The target is an abortive infection protein-like C-terminal domain-containing protein from Gammaproteobacteria.

Target sequence: MGEADLGAFVSICCEEMMRRKADVVEELERVLSRIGWKFSGTTLIPVDIFDVADLASIPEQARADIQKASSRLRDGDLSGALSAACGALDSVTADIYSICNLGDPNKASFQERVKRSVDALNVKSRLVQELVDIGWSEADYKPLANNLEGSLNQAAFVMQKLRSDMGDVHGTKPVINALVYDSIKWSALLLRALALH

Starting minibinder sequence: QSLREIIRDYQSVISRLVRLIDSADDLSDEELERKADRAFREFSALLDHQERRGSGNSFGQAFLVVFKMLLKVLKDLFRDIRRRRRR

Here is the predicted structure of the unmutated complex.
């Protein structure tokens, strides 16, 4: 049943190749690195999931945490990568709570902090204005803006659940590589949405 | 095609090639070449099909790279077997 996971099957194939032709590993790693992948042990992981433009689009105080998340993912520390990505949002939402006078962020859940920060920065209404400025009708921009706002809130819920259930020391569930990767990407999306203009 | 079906297809052809390598001495030259040729054609067809359809993401591209390298390694191993048997 472990062979049902494509990643696990790839690892078995790589072990067999190394056993039979050890020098192939260097060539394989060279080719994979060109497309942003490397091995952590026998596990395939993304190497650089954010480029300069991605990092420039997020708040400066969060960039170190996002780079830490990327580095931990690259090194195979999946739980630590997830925690760093969530920590970036903890930092940014704390700043927004202070700037916008929203109260004590330590009394709110991760999802609540994100939702209130999105509301306080008028993220939806700013998107609506941009769409109006380029000629979208209300029939088109209203459902888009509402669903974008909803998707940000749901992404925060998923990240909160994953951190709680797959966290470093006290997580109760196995770590799922693809969800950690997706959560790191979602963190950048949320951070960009929460960037002050 | 489900992820499980994809794994099963690659596992089937890879397993056959590995078994042929490990039991080559039990087969005649003609039987070994015929079975190996068929299996390599099947492996190449799987790779060609996957490449034409595209992965849709970089994770799928990475798997394609690994399987292409595996095909190359297996072909090299069979070439070594052929060289040894000509003696």
């Amino acid at each position: 049943m472990g062979e049902a996971d494509l990643g696990a099957f790839v690892s078995i194939c790589c072990e067999e190749m190394m056993r039979r032709k050890a020098d192939v590993v260097e060539e394989l790693e060279r080719v994979l690195s060109r497309i942003g992948w490397k091995f952590s042990g026998t596990t395939l992981i993304p190497v650089d999931i954010f480029d300069v433009a991605d990092l420039a689009s997020i708040p400066e105080q969060a960039r170190a945490d996002i780079q830490k998340a990327s580095s931990r993912l690259r090194d195979g520390d999946l739980s630590g990568a997830l925690s760093a990505a969530c920590g970036a949002l903890d930092s940014v939402t704390a700043d927004i709570y202070s700037i916008c006078n929203l109260g004590d962020p330590n009394k709110a859940s991760f999802q609540e902090r994100v939702k209130r920060s999105v509301d306080a920065l008028n993220v939806k209404s700013r998107l609506v204005q941009e769409l109006v400025d380029i000629g979208w009708s209300e029939a088109d921009y209203k459902p888009l803006a509402n669903n974008l706002e909803g998707s940000l809130n749901q992404a925060a819920f998923v990240m909160q659940k994953l951190r709680s259930d797959m966290g470093d020391v006290h997580g109760t569930k196995p770590v799922i590589n693809a969800l950690v990767y997706d959560s790191i990407k979602w963190s950048a999306l949320l951070l960009r949405a929460l960037a002050l203009h | 095609q489900s992820l499980r079906e994809i794994i099963r297809d690659y596992q089937s052809v890879i397993s056959r090639l590995v078994r042929l390598i490990d039991s080559a001495d039990d087969l005649s030259d003609e039987e070994l070449e015929r079975k190996a040729d068929r299996a390599f054609r099947e492996f190449s067809a799987l790779l060609d099909h996957q490449e034409r359809r595209g992965s849709g993401n970089s994770f799928g591209q990475a798997f394609l790279v690994v399987f292409k390298m595996l095909l190359k390694v297996l072909k090299d191993l069979f070439r070594d077997i052929r060289r040894r048997r000509r003696r």

All structures and mutation effects described here come from computation, not from experimental measurement.

## Step 1: position 76

What does D to K at position 76, in the binder's third helix, do? Predicted affinity decreases. D76 forms a salt bridge with the target's K21. The new lysine still touches K21 but brings positive charges together, so attraction probably gives way to repulsion. D76 stays.

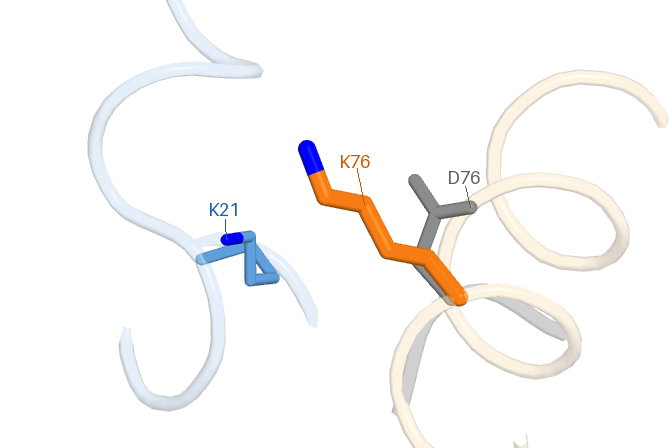
D to K at position 76 beside target K21, with the old binder overlaid on the new pose and the old side chain gray, the new one orange and target residues blue. These views use one predicted model apiece and draw its polar contacts as dashes; a bond that most other predictions lack is treated as absent in the text.

## Step 2: position 67

How does F to Y at position 67 fare? The variant is expected to be a weaker binder. F67, in the third helix, rests against the target's L6, F9 and V10. A hydroxyl may be hard to accommodate in this nonpolar patch, but the variant's pose is too uncertain to confirm that. F67 is retained.

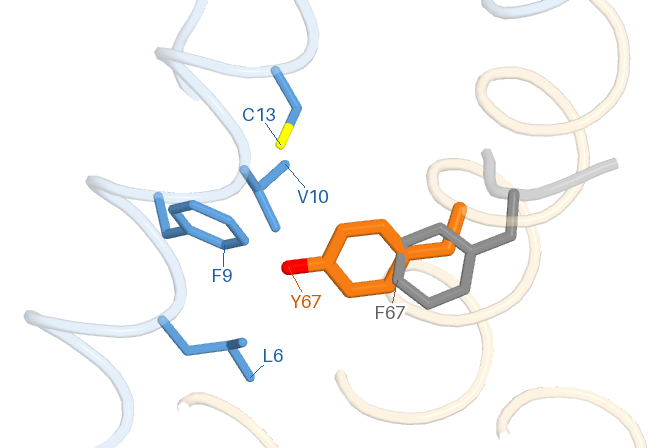
F to Y at position 67, with target L6, F9, V10 and C13.

## Step 3: position 11

What follows from Q to E at position 11, in the first helix? Predicted affinity is essentially unchanged. Both side chains lie against the target's F9, suggesting that this contact depends on their similar shape more than on charge. The working design keeps Q11.

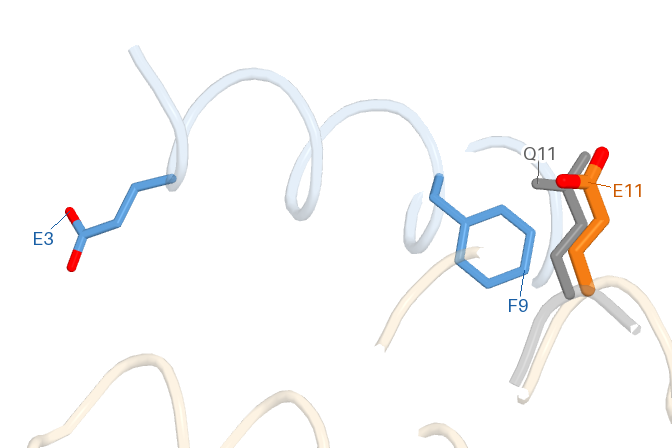
Q to E at position 11, with target E3 and F9.

## Step 4: position 22

What is the effect of D to R at position 22? Predicted affinity falls. From the first helix, D22 makes a salt bridge with the target's R20. Arginine cannot replace that pairing and may repel R20, although no reliable pose shows where it goes. D22 remains.

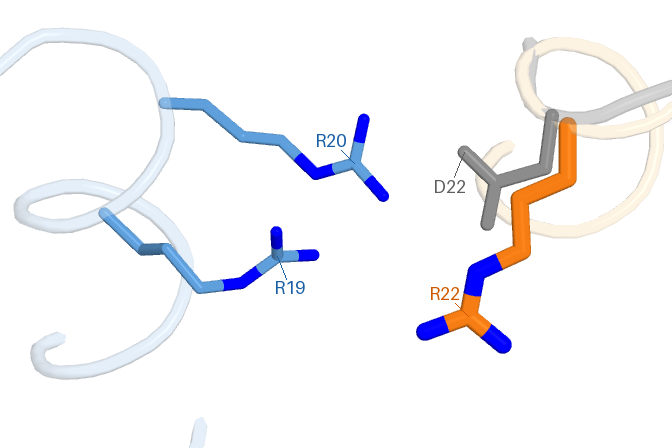
D to R at position 22, with the variant overlaid on the earlier pose near target R19 and R20.

## Step 5: position 3

What happens with L to N at position 3? The result is expected to be a much stronger binder. L3, near the start of the first helix, simply touches the target's L6. Asparagine preserves that contact and adds a hydrogen bond to the backbone of target G2, while binder L70 loses contact with target C13.

A small amide is well suited to pairing with a loop's backbone, which plausibly explains the gain. N3 enters the working design.

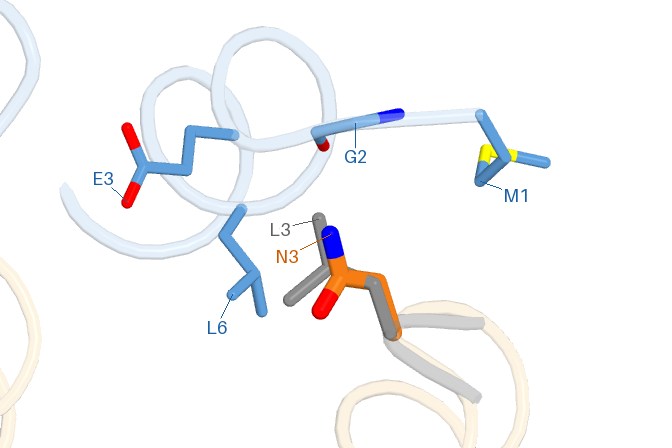
L to N at position 3, with the old binder overlaid on the new pose near target M1, G2, E3 and L6.

## Step 6: position 80

Does D to E at position 80 alter anything? Predicted affinity stays about level. Neither residue makes a consistent target contact from this part of the third helix, so the extra length apparently has nothing to act on. D80 is kept.

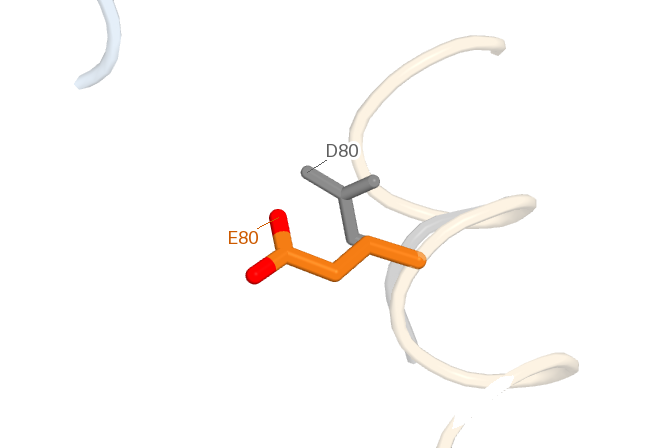
D to E at position 80, with no target residue near enough to draw.

## Step 7: position 65

What comes of V to L at position 65? Predicted affinity decreases. V65, in the third helix, sits against the target's V31 and L32, whereas leucine only grazes V31. Binder L70 regains target C13, but binder S58 loses its hydrogen bonds to target W37, and binder F59 leaves target G7.

The longer side chain seems to fit poorly and unsettle nearby contacts. V65 stays.

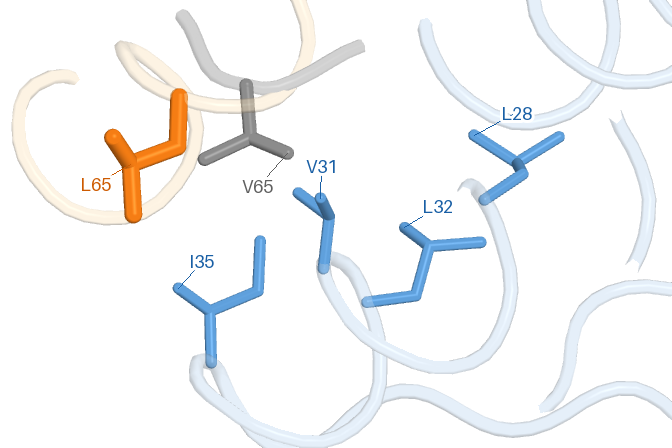
V to L at position 65, with target L28, V31, L32 and I35.

## Step 8: position 10

How does the design respond to Y to F at position 10? It is expected to bind about equally well. Either ring, projecting from the first helix, meets the target's F9, so the hydroxyl appears dispensable. The working design retains Y10.

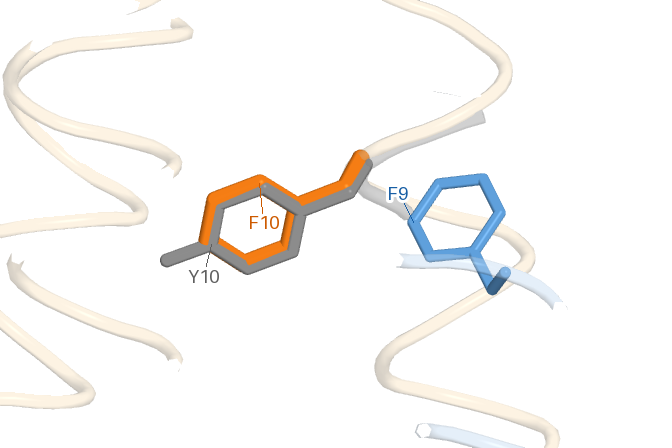
Y to F at position 10, with target F9.

## Step 9: position 3

What does N to Y at position 3 bring? This variant is expected to be a weaker binder. Tyrosine lies against the target's G2, E3 and L6 but lacks asparagine's hydrogen bond to G2. Binder L70 picks up target C13, while binder F63 and F67 lose target V10 and C13, respectively.

Both leucine and tyrosine trail asparagine, suggesting that the backbone hydrogen bond matters more here than bulk. N3 remains.

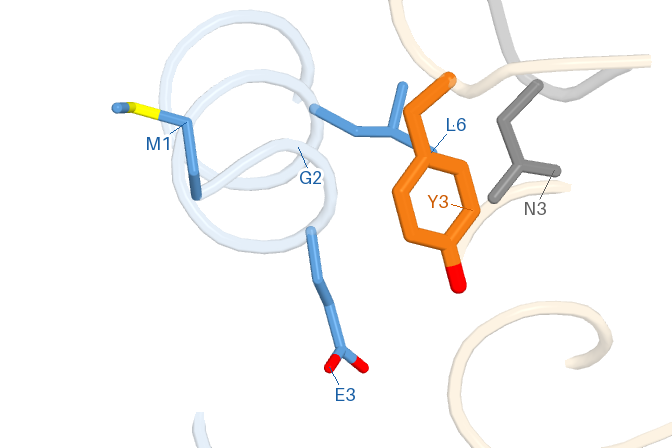
N to Y at position 3, with target M1, G2, E3 and L6.

## Step 10: position 59

What is the result of F to L at position 59? Predicted affinity drops. In the working design, F59 reaches from the third helix to the target's E3, L6, G7 and W37. Leucine keeps only E3 and W37, and binder N3 also loses contact with target L6. The broad ring probably fills this space better, and F59 is kept.

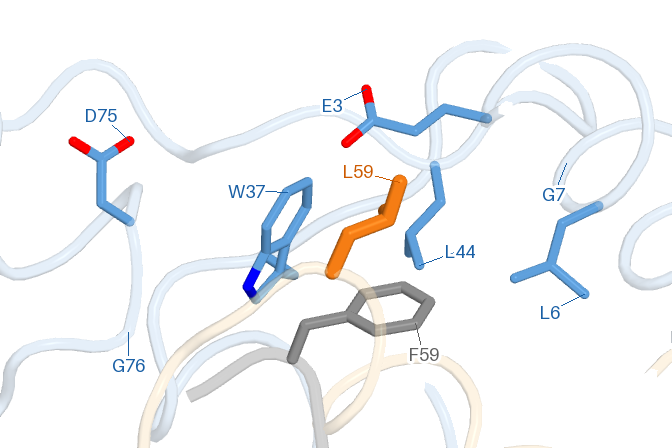
F to L at position 59, with target residues including E3, L6, G7, W37 and L44.

## Step 11: position 62

Where does A to Y at position 62 lead? Predicted affinity decreases sharply. A62, in the third helix, rests on W37 in a target strand. Tyrosine also reaches target V10, L44 and R74, while binder V65 and L70 gain target I35 and C13, respectively.

However, the hydrogen bonds from binder S58 to target W37 and from binder N3 to target G2 disappear. The large ring likely wedges the binder out of position despite touching more of the target. A62 stays.

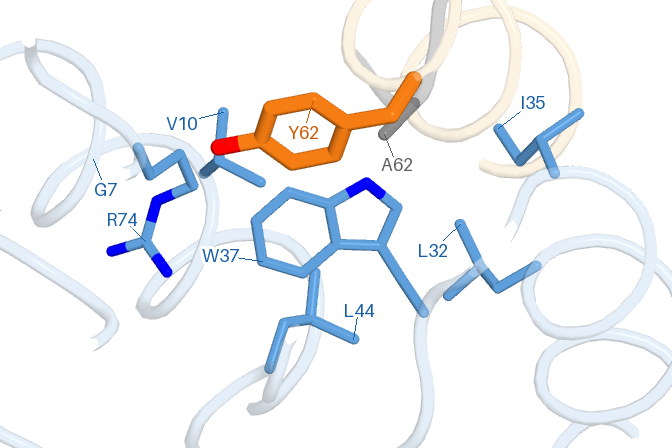
A to Y at position 62, with target residues including V10, W37, L44 and R74.

## Step 12: position 22

How does D to H at position 22 turn out? The variant is expected to be a weaker binder. Histidine only brushes the target's R20, where aspartate forms a salt bridge, and binder V73 loses target V24. Together with the arginine result, this points to a preference for negative charge here. D22 is retained.

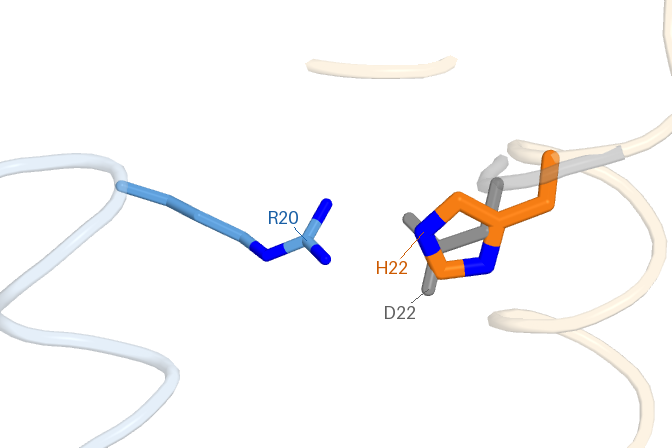
D to H at position 22, with target R20.

## Step 13: position 11

What does Q to E at position 11 do now that N3 is present? Predicted affinity again holds steady. Glutamate touches the target's F9 as glutamine does, with no apparent benefit from its charge. Q11 remains.

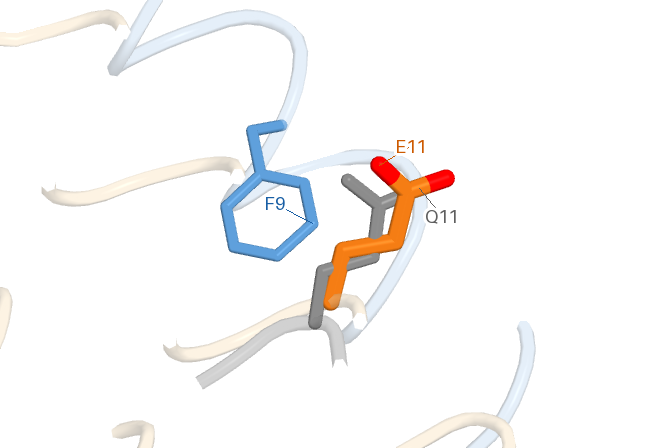
Q to E at position 11, with target F9.

## Step 14: position 6

What happens with I to S at the binder's position 6? The variant is expected to be a far weaker binder. I6, in the first helix, only skims the target's L6, and serine makes no lasting target contact. Binder L70 regains target C13, but binder N3 loses its hydrogen bond to target G2.

The marginal direct contact hardly explains so large a drop. Isoleucine may support the helix and hold N3 in place, a job for which small, polar serine is poorly suited. I6 is kept.

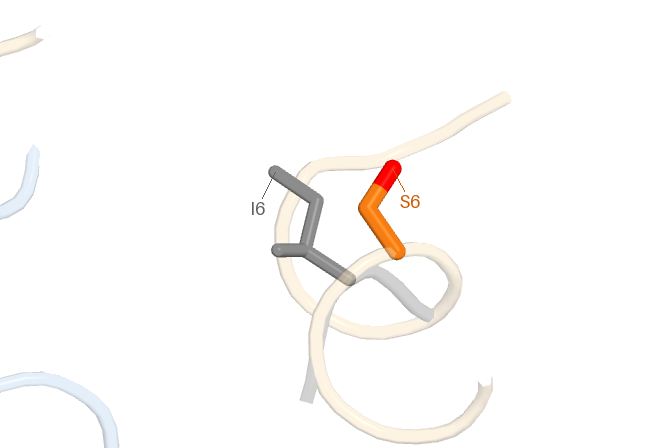
I to S at position 6, with the old binder overlaid on the new pose and no target residue near enough to draw.

## Step 15: position 69

What follows from M to Y at position 69? Predicted affinity increases. M69, in the third helix, contacts the target's M17, V24, E27 and L28. Tyrosine gives up M17, keeps the others and forms hydrogen bonds with target K21 and E27, so it appears to suit a spot where nonpolar and charged residues meet.

Elsewhere, binder N3 gains a hydrogen bond to the backbone of target M1, and binder V18 meets target E16. These gains seem to outweigh several costs: binder D22 nears the like-charged E16, binder V66 and V73 lose target C14 and M17, and the salt bridge from binder D76 to target K21 disappears. Y69 joins the working design.

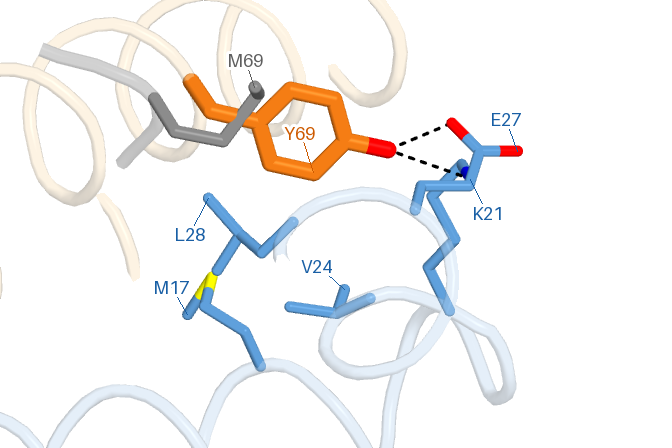
M to Y at position 69, with target M17, K21, V24, E27 and L28.

## The resulting design

The best design overall combines L to N at position 3 with M to Y at position 69. Its interface is modelled with confidence, and it is expected to be a much stronger binder than the starting design.

Final sequence: QSNREIIRDYQSVISRLVRLIDSADDLSDEELERKADRAFREFSALLDHQERRGSGNSFGQAFLVVFKYLLKVLKDLFRDIRRRRRR

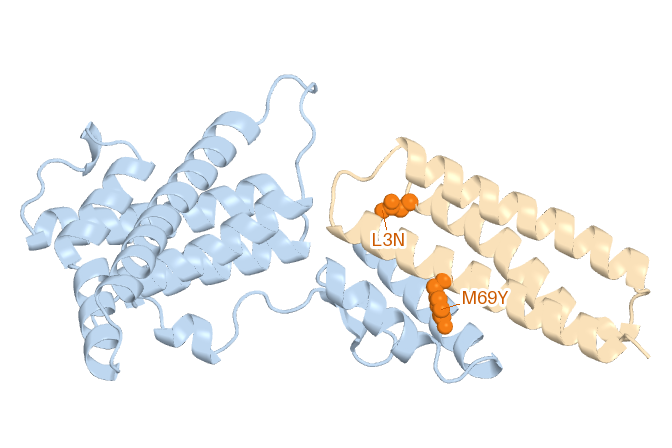
The final complex, with the target pale blue, the binder pale orange and the side chains that differ from the start shown as orange spheres.

## What this target wants

The predictions favor a nonpolar core against the target's L6, F9, V10 and W37. Binder F59 and F67 fare better than the replacements tried, and the untested I7 and F63 also line this patch. Close fits seem to call for small A62 beside target W37 and compact V65 beside target V31 and L32, while binder I6 appears to provide hydrophobic support.

Around this core, the predictions favor well-placed polar groups on the binder: N3 for the target's N-terminal backbone, Y69 for K21 and E27, and acidic D22 for R20. Binder S58, though never mutated, hydrogen-bonds to target W37. Binder positions 10, 11 and 80 tolerate the conservative changes tried.

The predictions argue against positive charge facing target R20 or K21, a hydroxyl on binder ring 67, larger residues at binder positions 62 and 65, and smaller ones at 6 and 59. Extra contact is not favored when it costs the hydrogen bonds to target G2 and W37.